The target is a 2'-5' RNA ligase family protein from Clostridium sp.

Target sequence: MDKFLCVMAGFNDQTEKTLNILQDKLYSKGFVGNQTKDIPTHITIGTLACEKESELVDFLKEITLSTKPIEVEFHHIGIFWGGEVLFVAPDINGYMLELKELFGSSKGWTPHVTMLIDDTNTVLEAERILLSEFKEFIGEIDKIYLYEFFPPRYIGCYILK

Starting minibinder sequence: MKVEILENTETEIKAKVDYGGRIIYVTIEKTEDGYRFDFDEAADDLNEDNLFAIMFSIYNKIQ

The predicted pose of the binder on its target:
């Protein structure tokens, strides 16, 4: 798997703060994990080949002119199969699906915000803490980040109107 | 998951990953501009999110 571009839905300041508070509670109890710490909380909406960077940057600039911020409702937390990724998740809505489809098929897509990547037993312990702190909330996707991996390289941030 | 670094040379890394009981071998090529991850066939049915979790965990361990 060569280097790749990662398209990430980002949140307004209030939503990001709420998500950061939840993740910081895990950190404060010693659940540090293997997830990248220098990247804002996000939902991954696409991956593309690196040779498409210029085309993708131009596309992202254009879609910000016609794509409105998307309201999202965070109703649940989850763990991916194998017990290795702990996340909080929004309800899927039509606007999220439209955004996702700009960057590839939404078939089999599980929108999520990663809270912790660790071994199964550690993730199960962290889940109890996250469940005790989590409350349903309404947030907003208002931006798109573009990164390259690996190593991580920030490319840009594109604000939705 | 548990990540064991089996080899770490100037040109490549070999890792053994225990992903929820599934053993996956990963060869990482070190290039001038980054890393290329080559998963064995044990990872063929994993989705992108699972592959990302593995790549982040290996990357964090080789820093």
């Amino acid at each position: 798997m060569d280097k790749f571009l990662c398209v990430m839905a980002g949140f307004n300041d209030q939503t990001e703060k709420t998500l950061n508070i939840l993740q910081d509670k895990l950190y404060s109890k010693g659940f540090v994990g293997n997830q990248t710490k220098d990247i804002p909380t996000h939902i991954t909406i696409g991956t593309l080949a690196c040779e498409k960077e210029s085309e993708l940057v131009d596309f992202l600039k254009e879609i910000t002119l016609s794509t409105k911020p998307i309201e999202v409702e965070f109703h649940h937390i989850g763990i991916f199969w194998g017990g290795e990724v702990l996340f909080v998740a929004p309800d899927i809505n039509g606007y999220m699906l439209e955004l996702k489809e700009l960057f590839g098929s939404s078939k089999g897509w599980t929108p999520h915000v990663t809270m912790l990547i660790d071994d199964t037993n550690t993730v199960l312990e962290a889940e109890r803490i996250l469940l005790s702190e989590f409350k349903e909330f309404i947030g907003e996707i208002d931006k798109i980040y573009l990164y390259e991996f690996f190593p991580p390289r920030y490319i840009g941030c594109y604000i939705l109107k | 998951m548990k990540v064991e670094i089996l080899e770490n040379t100037e040109t490549e890394i070999k890792a053994k990953v225990d992903y929820g009981g599934r053993i996956i071998y990963v060869t990482i090529e070190k290039t001038e501009d980054g890393y290329r991850f080559d998963f064995d066939e044990a990872a063929d049915d994993l989705n992108e999110d699972n592959l990302f979790a593995i790549m982040f965990s290996i990357y964090n361990k080789i820093q």

All structures and outcomes described here are a model's predictions, plausible but unverified by experiment.

What does M1S+F56Q do to the binder? Its Met1 contacts target Glu84 and Asp118, and its helix residue Phe56 rests against target Thr36, Phe149 and Phe150. The pair is expected to help, and this design becomes the incumbent. Ser1 hydrogen-bonds through its backbone to target Glu84 and Asp119, while Gln56 lies against target Gln35, Thr36 and Phe150 and hydrogen-bonds to Thr36. An amide may suit this partly polar patch, though neither substitution is isolated.

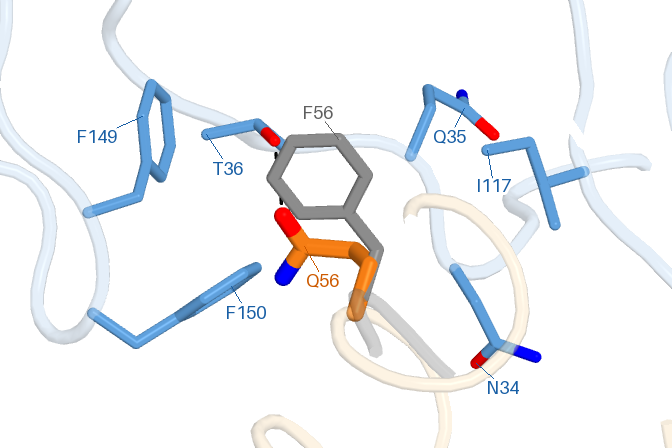
F56Q, with the old side chain gray, the new one orange and target residues, including Gln35, Thr36 and Phe150, blue. Each close-up shows one of several predicted models, with close polar atoms joined by dashes; only those that persist from model to model count as bonds in the text.

How does D18K fare, when the binder's Asp18, on strand 2, only grazes target Glu84? No real change is expected, so the incumbent stays. Lys18 is just as peripheral, probably too remote for its charge to matter.

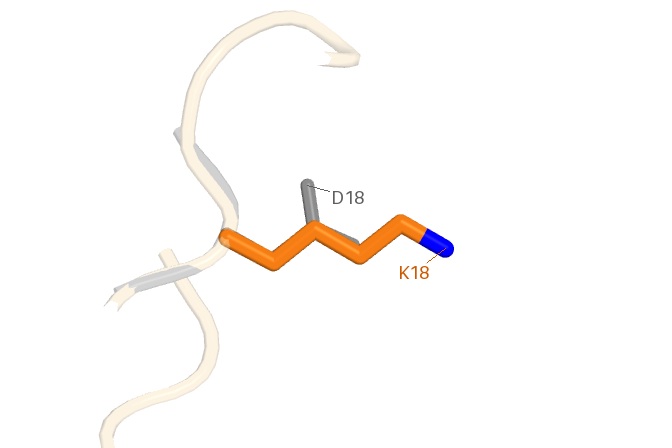
D18K, with no target residue near enough to draw.

What comes of R22S+D33E+Y35D? Binder Arg22 leans on target Trp81, while the backbones of binder Asp33 and Tyr35 bond to target Lys3 and Phe150, respectively. The combination is expected to hurt badly. The binder docks differently, with Ser22 and Glu33 making no stable contact and Asp35 just brushing target Pro151. Losing several anchors at once may explain the shift.

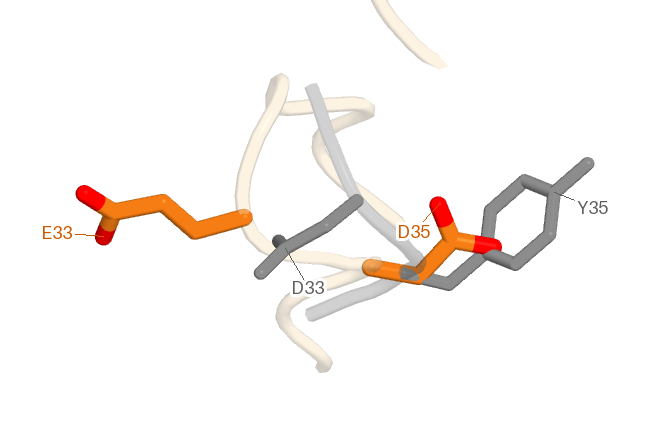
Y35D and D33E, with the old binder overlaid on the new pose and no target residue within drawing range.

What about K2H+Y59S+N60Y? Binder Lys2 touches target Asp119, binder Tyr59 covers target Phe150, Pro151 and Pro152, and binder Asn60 bonds to the backbone of target Asn34. Little difference is expected, and the incumbent stands. His2 loses contact, Ser59 reaches only target Phe150, and Tyr60 rests on target Asn34. Binder Tyr35 now meets target Phe150 and Pro151, perhaps offsetting the losses.

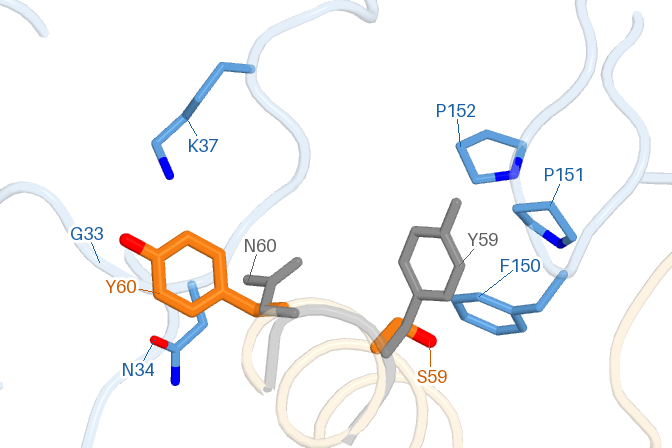
Y59S and N60Y near target Asn34, Phe150, Pro151 and Pro152.

What follows from D33Q, in the loop where the backbone of binder Asp33 bonds to target Lys3? This is expected to hurt. Gln33 keeps the bond, so the contacts offer no clear explanation, though removing a negative charge near a lysine could contribute.

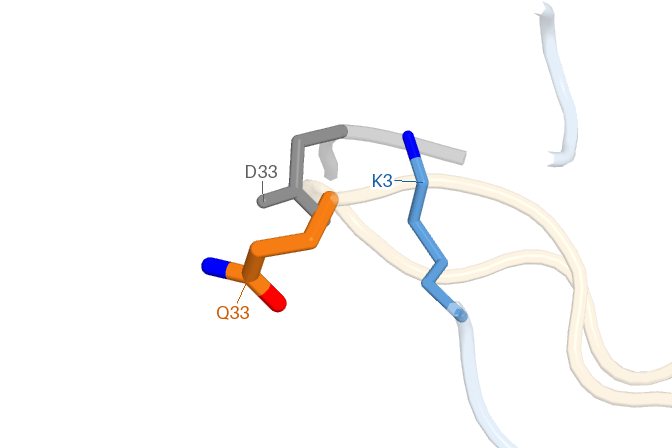
D33Q beside target Lys3.

How does Q56Y turn out, given that binder Gln56 touches target Gln35 and Phe150 and hydrogen-bonds to target Thr36? It is expected to hurt. Tyr56 reaches target Ile117 and Phe149 but lacks the hydrogen bond, and binder Phe52 loses target Phe149 and Phe150. The bulky ring seems to gain contacts at its neighbors' expense.

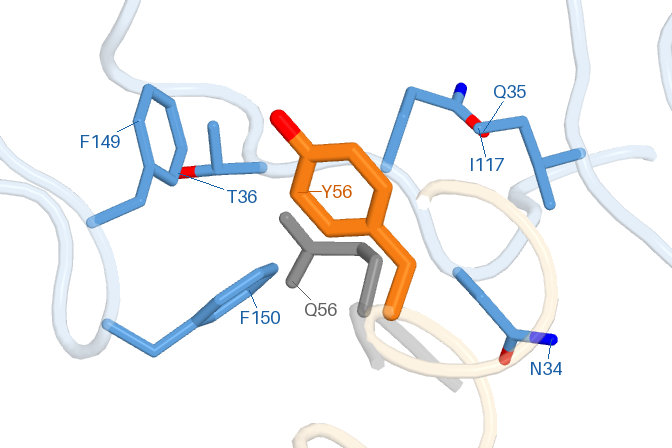
Q56Y among target Gln35, Thr36, Ile117, Phe149 and Phe150.

What is the effect of S1M+D18K+N50Q? Binder Ser1 bonds to target Glu84 and Asp119, binder Asp18 skims target Glu84, and binder Asn50 bonds to the backbone of target Trp81. Together they are expected to help, giving a new incumbent. Met1 and Lys18 behave like their predecessors. Gln50 keeps its bond and also packs against target Trp81, whose backbone gains a bond from binder Tyr19. Closer engagement of that loop is a plausible cause, but the credit cannot be divided.

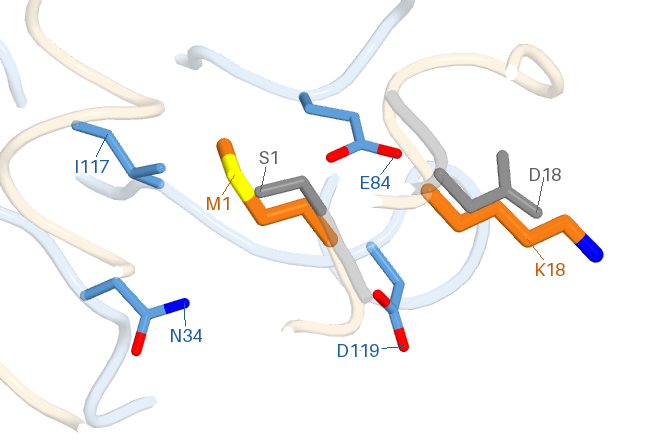
S1M and D18K, shown with target Asn34, Glu84, Ile117 and Asp119.

What does Q56K do where binder Gln56 meets target Gln35, Thr36 and Phe150? The lysine is expected to hurt. It lies against target Ile117 and Phe150 with no bond to Thr36, probably leaving a charge poorly satisfied among nonpolar groups.

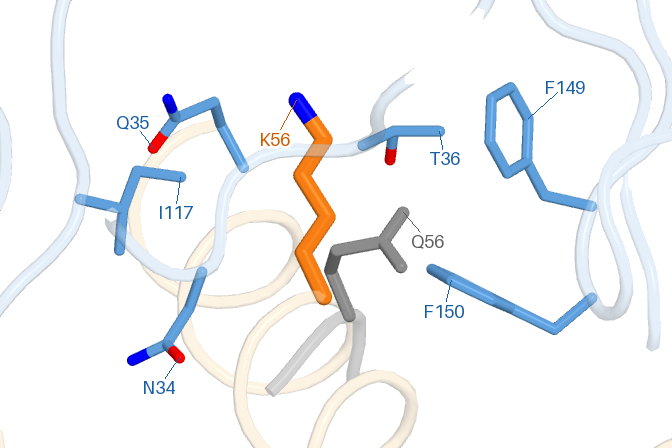
Q56K near target Thr36, Ile117 and Phe150.

And D49A, at the helix position where binder Asp49 presses on target Phe80 and His112? It is expected to help and joins the incumbent. Ala49 touches only target Phe80, while binder Gln50 gains contact with Phe80 and binder Tyr19 with target Trp81. Removing a carboxylate beside an aromatic ring probably lowers the cost of shedding water.

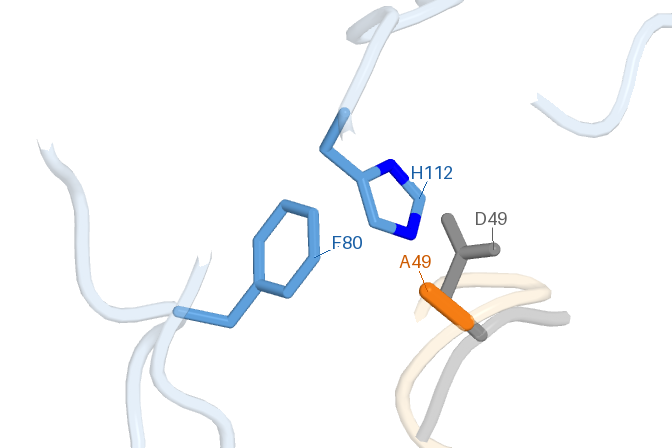
D49A beside target Phe80 and His112.

Where does Y19K+F37A+A49H lead? Binder Tyr19 spans target Trp81, Gly82 and Glu84, binder Phe37 meets target Met1 and Phe150, and binder Ala49 touches target Phe80. The set is expected to hurt greatly. Lys19 forms a salt bridge with target Glu84 but leaves Trp81, as do binder Arg22 and Leu46. Ala37 loses target Phe150, while His49 stays on target Phe80. The new charge pair apparently cannot replace so much packing.

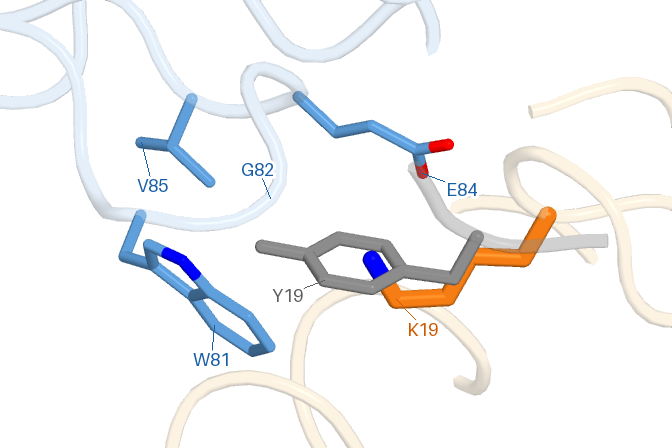
Y19K with target Trp81, Gly82, Glu84 and Val85.

How does the binder take Y35R+R36M+S57H? Its Tyr35 bonds to and lies against target Phe150, its Arg36 forms a salt bridge with target Asp2, and its Ser57 hydrogen-bonds to target Asn34. These are expected to hurt considerably. Arg35 keeps only the backbone bond, Met36 touches target Asp2 and Lys3 without a salt bridge, and His57 meets target Asn34 without a hydrogen bond. Which loss matters most is unresolved.

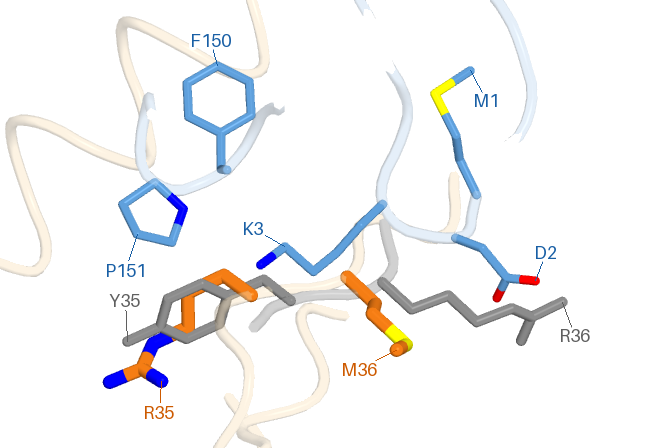
Y35R and R36M near target Asp2, Lys3 and Phe150.

What happens with Q50W+M55I? Binder Gln50 touches target Phe80 and bonds to the backbone of Trp81, while binder Met55 nestles among target Met1, Phe4 and Phe150. The pair is expected to hurt severely. Trp50 contacts both of its aromatic neighbors but loses the hydrogen bond, and Ile55 reaches only target Phe150. The shorter, branched isoleucine may fill its site poorly, though either substitution could be responsible.

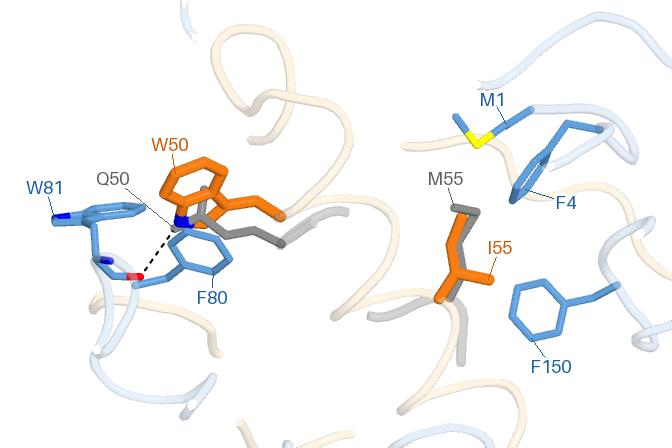
M55I and Q50W with target Met1, Phe4, Phe80, Trp81 and Phe150.

What does Y19S do, given that binder Tyr19 bonds to the backbone of target Trp81 and covers Trp81, Gly82 and Glu84? On its own it is expected to hurt. Ser19 hydrogen-bonds to target Glu84, but the packing disappears, along with binder Gly20's bond to Glu84. The ring's broad contact seems worth more than a small polar replacement.

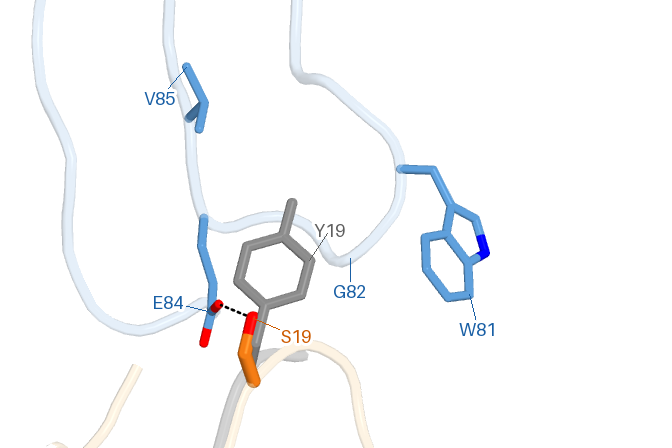
Y19S beside target Trp81, Gly82 and Glu84.

How does G34E+Y59M compare? Binder Gly34, on strand 4, lightly touches target Lys3, Phe150 and Pro151, and binder Tyr59 covers target Phe150, Pro151 and Pro152. This is expected to hurt a great deal. Glu34 meets target Lys3, and Met59 retains only target Phe150. Since Ser59 gave up the same prolines in a tolerated combination, replacing the glycine may be the problem, but that is unconfirmed.

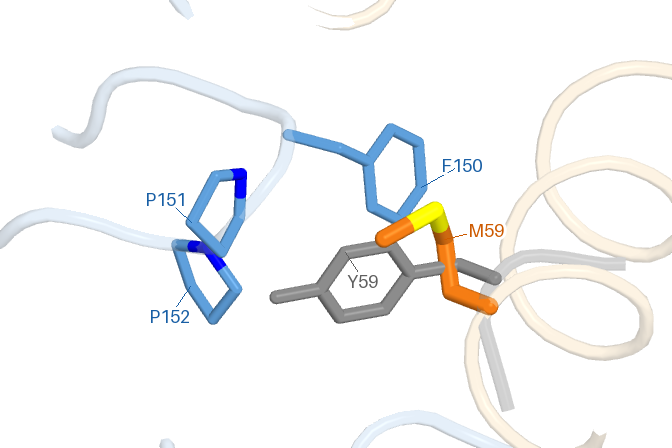
Y59M near target Phe150, Pro151 and Pro152.

What results from M1K+F52N+Y59V? Binder Met1 bonds to target Glu84 and Asp119, binder Phe52 sits among target Phe4, Phe149 and Phe150, and binder Tyr59 covers target Phe150 and the adjoining prolines. The trio is expected to hurt sharply. No reliable binding arrangement emerges, so new contacts cannot be described. Losing two aromatic rings around target Phe150 is a possible cause.

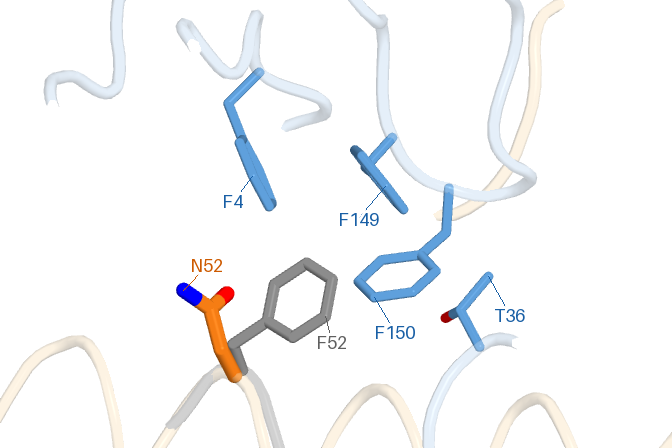
F52N, shown with target Phe4, Thr36, Phe149 and Phe150.

What of K18R+R36E+F52E? Binder Lys18 grazes target Glu84, binder Arg36 pairs with target Asp2, and binder Phe52 contacts target Phe4, Phe149 and Phe150. The combination is expected to hurt. Arg18 remains peripheral, Glu36 puts like charges together at target Asp2, and Glu52 hardly reaches target Phe4, Thr44 and Thr47. Lost aromatic packing is a plausible cause, although it is not isolated.

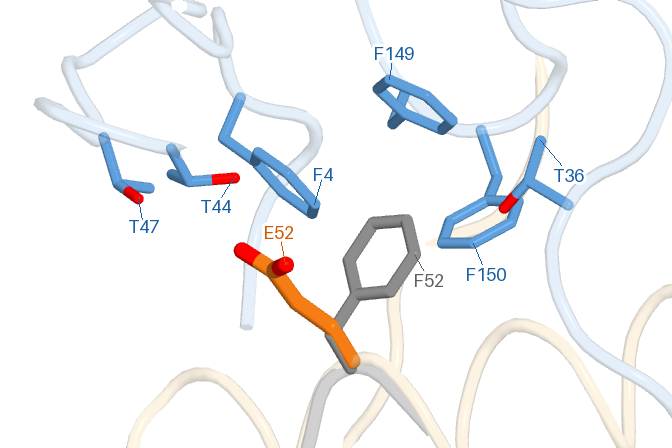
F52E near target Phe4, Thr44, Thr47, Phe149 and Phe150.

How does R36K+Q56E perform, with binder Arg36 bridging to target Asp2 and binder Gln56 bonding to target Thr36? It is expected to hurt, though Lys36 keeps the salt bridge and Glu56 still bonds to target Thr36. Glu56 also lies against target Ile117 and Phe150, so, as with lysine there, a charge in nonpolar surroundings may be the cost.

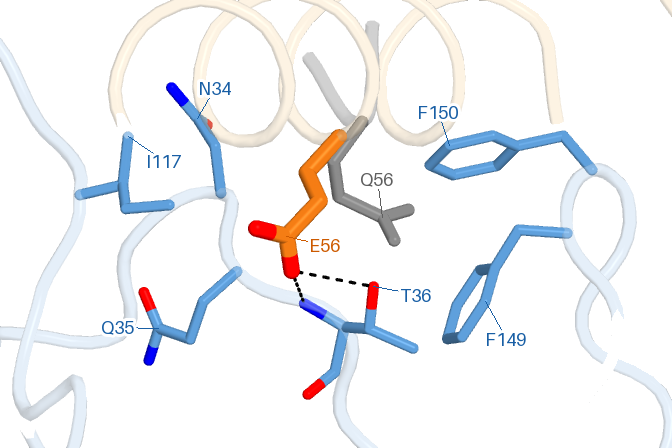
Q56E with target Thr36, Ile117 and Phe150.

What does R36E do alone, at binder Arg36's salt bridge with target Asp2? It is expected to make little difference, and the incumbent remains. Glu36 stays against target Asp2 despite their like charges. The bridge thus seems dispensable, which points further toward F52E in the earlier combination.

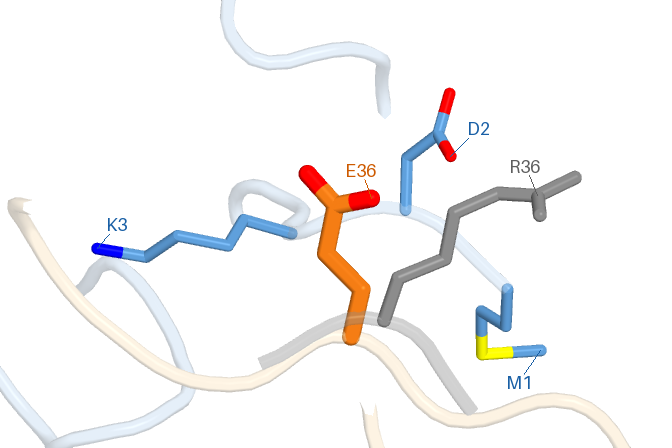
R36E beside target Met1, Asp2 and Lys3.

And F37M, where binder Phe37 makes a backbone bond with target Met1 and rests on target Phe150? No appreciable change is expected, so it is not adopted. Met37 preserves both contacts, suggesting that another sizable nonpolar side chain can serve here.

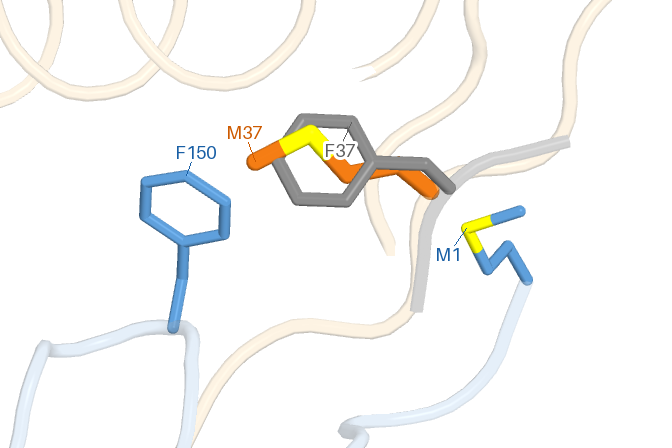
F37M with target Met1 and Phe150.

The best design overall carries D18K+D49A+N50Q+F56Q, with its original Met1 restored. It is predicted to be far better than the start, and its modelled interface is confident.

Final sequence: MKVEILENTETEIKAKVKYGGRIIYVTIEKTEDGYRFDFDEAADDLNEAQLFAIMQSIYNKIQ

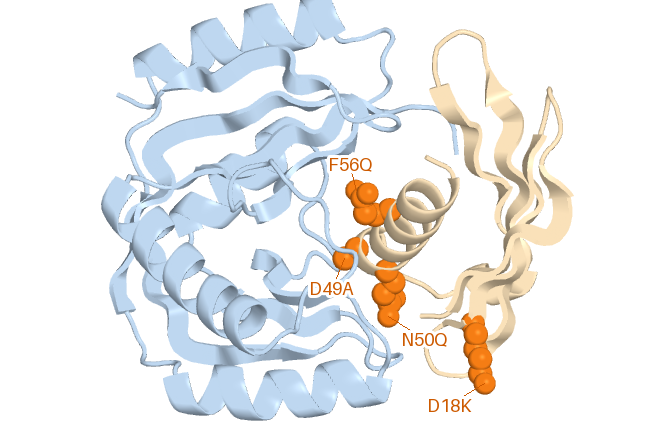
The final complex, with the target pale blue, the binder pale orange and the side chains that differ from the start as orange spheres.

The predictions favor a binder that covers two aromatic areas of this target. Around target Phe4, Phe149 and Phe150, they favor large nonpolar side chains such as binder Phe52 and Met55, with phenylalanine or methionine at binder position 37. At target Phe80 and Trp81, they favor binder Tyr19, a small uncharged residue at 49 and a hydrogen-bonding amide at 50. Beside target Thr36, neutral glutamine is preferred at binder position 56, where rings and charges are best avoided.

The predictions also favor keeping binder Asp33, Gly34 and Tyr35 and the backbone bonds of strand 4, although only Asp33 is tested alone. Charge at binder positions 18 and 36 appears to matter little, and trading aromatic packing for a new salt bridge or hydrogen bond is not favored.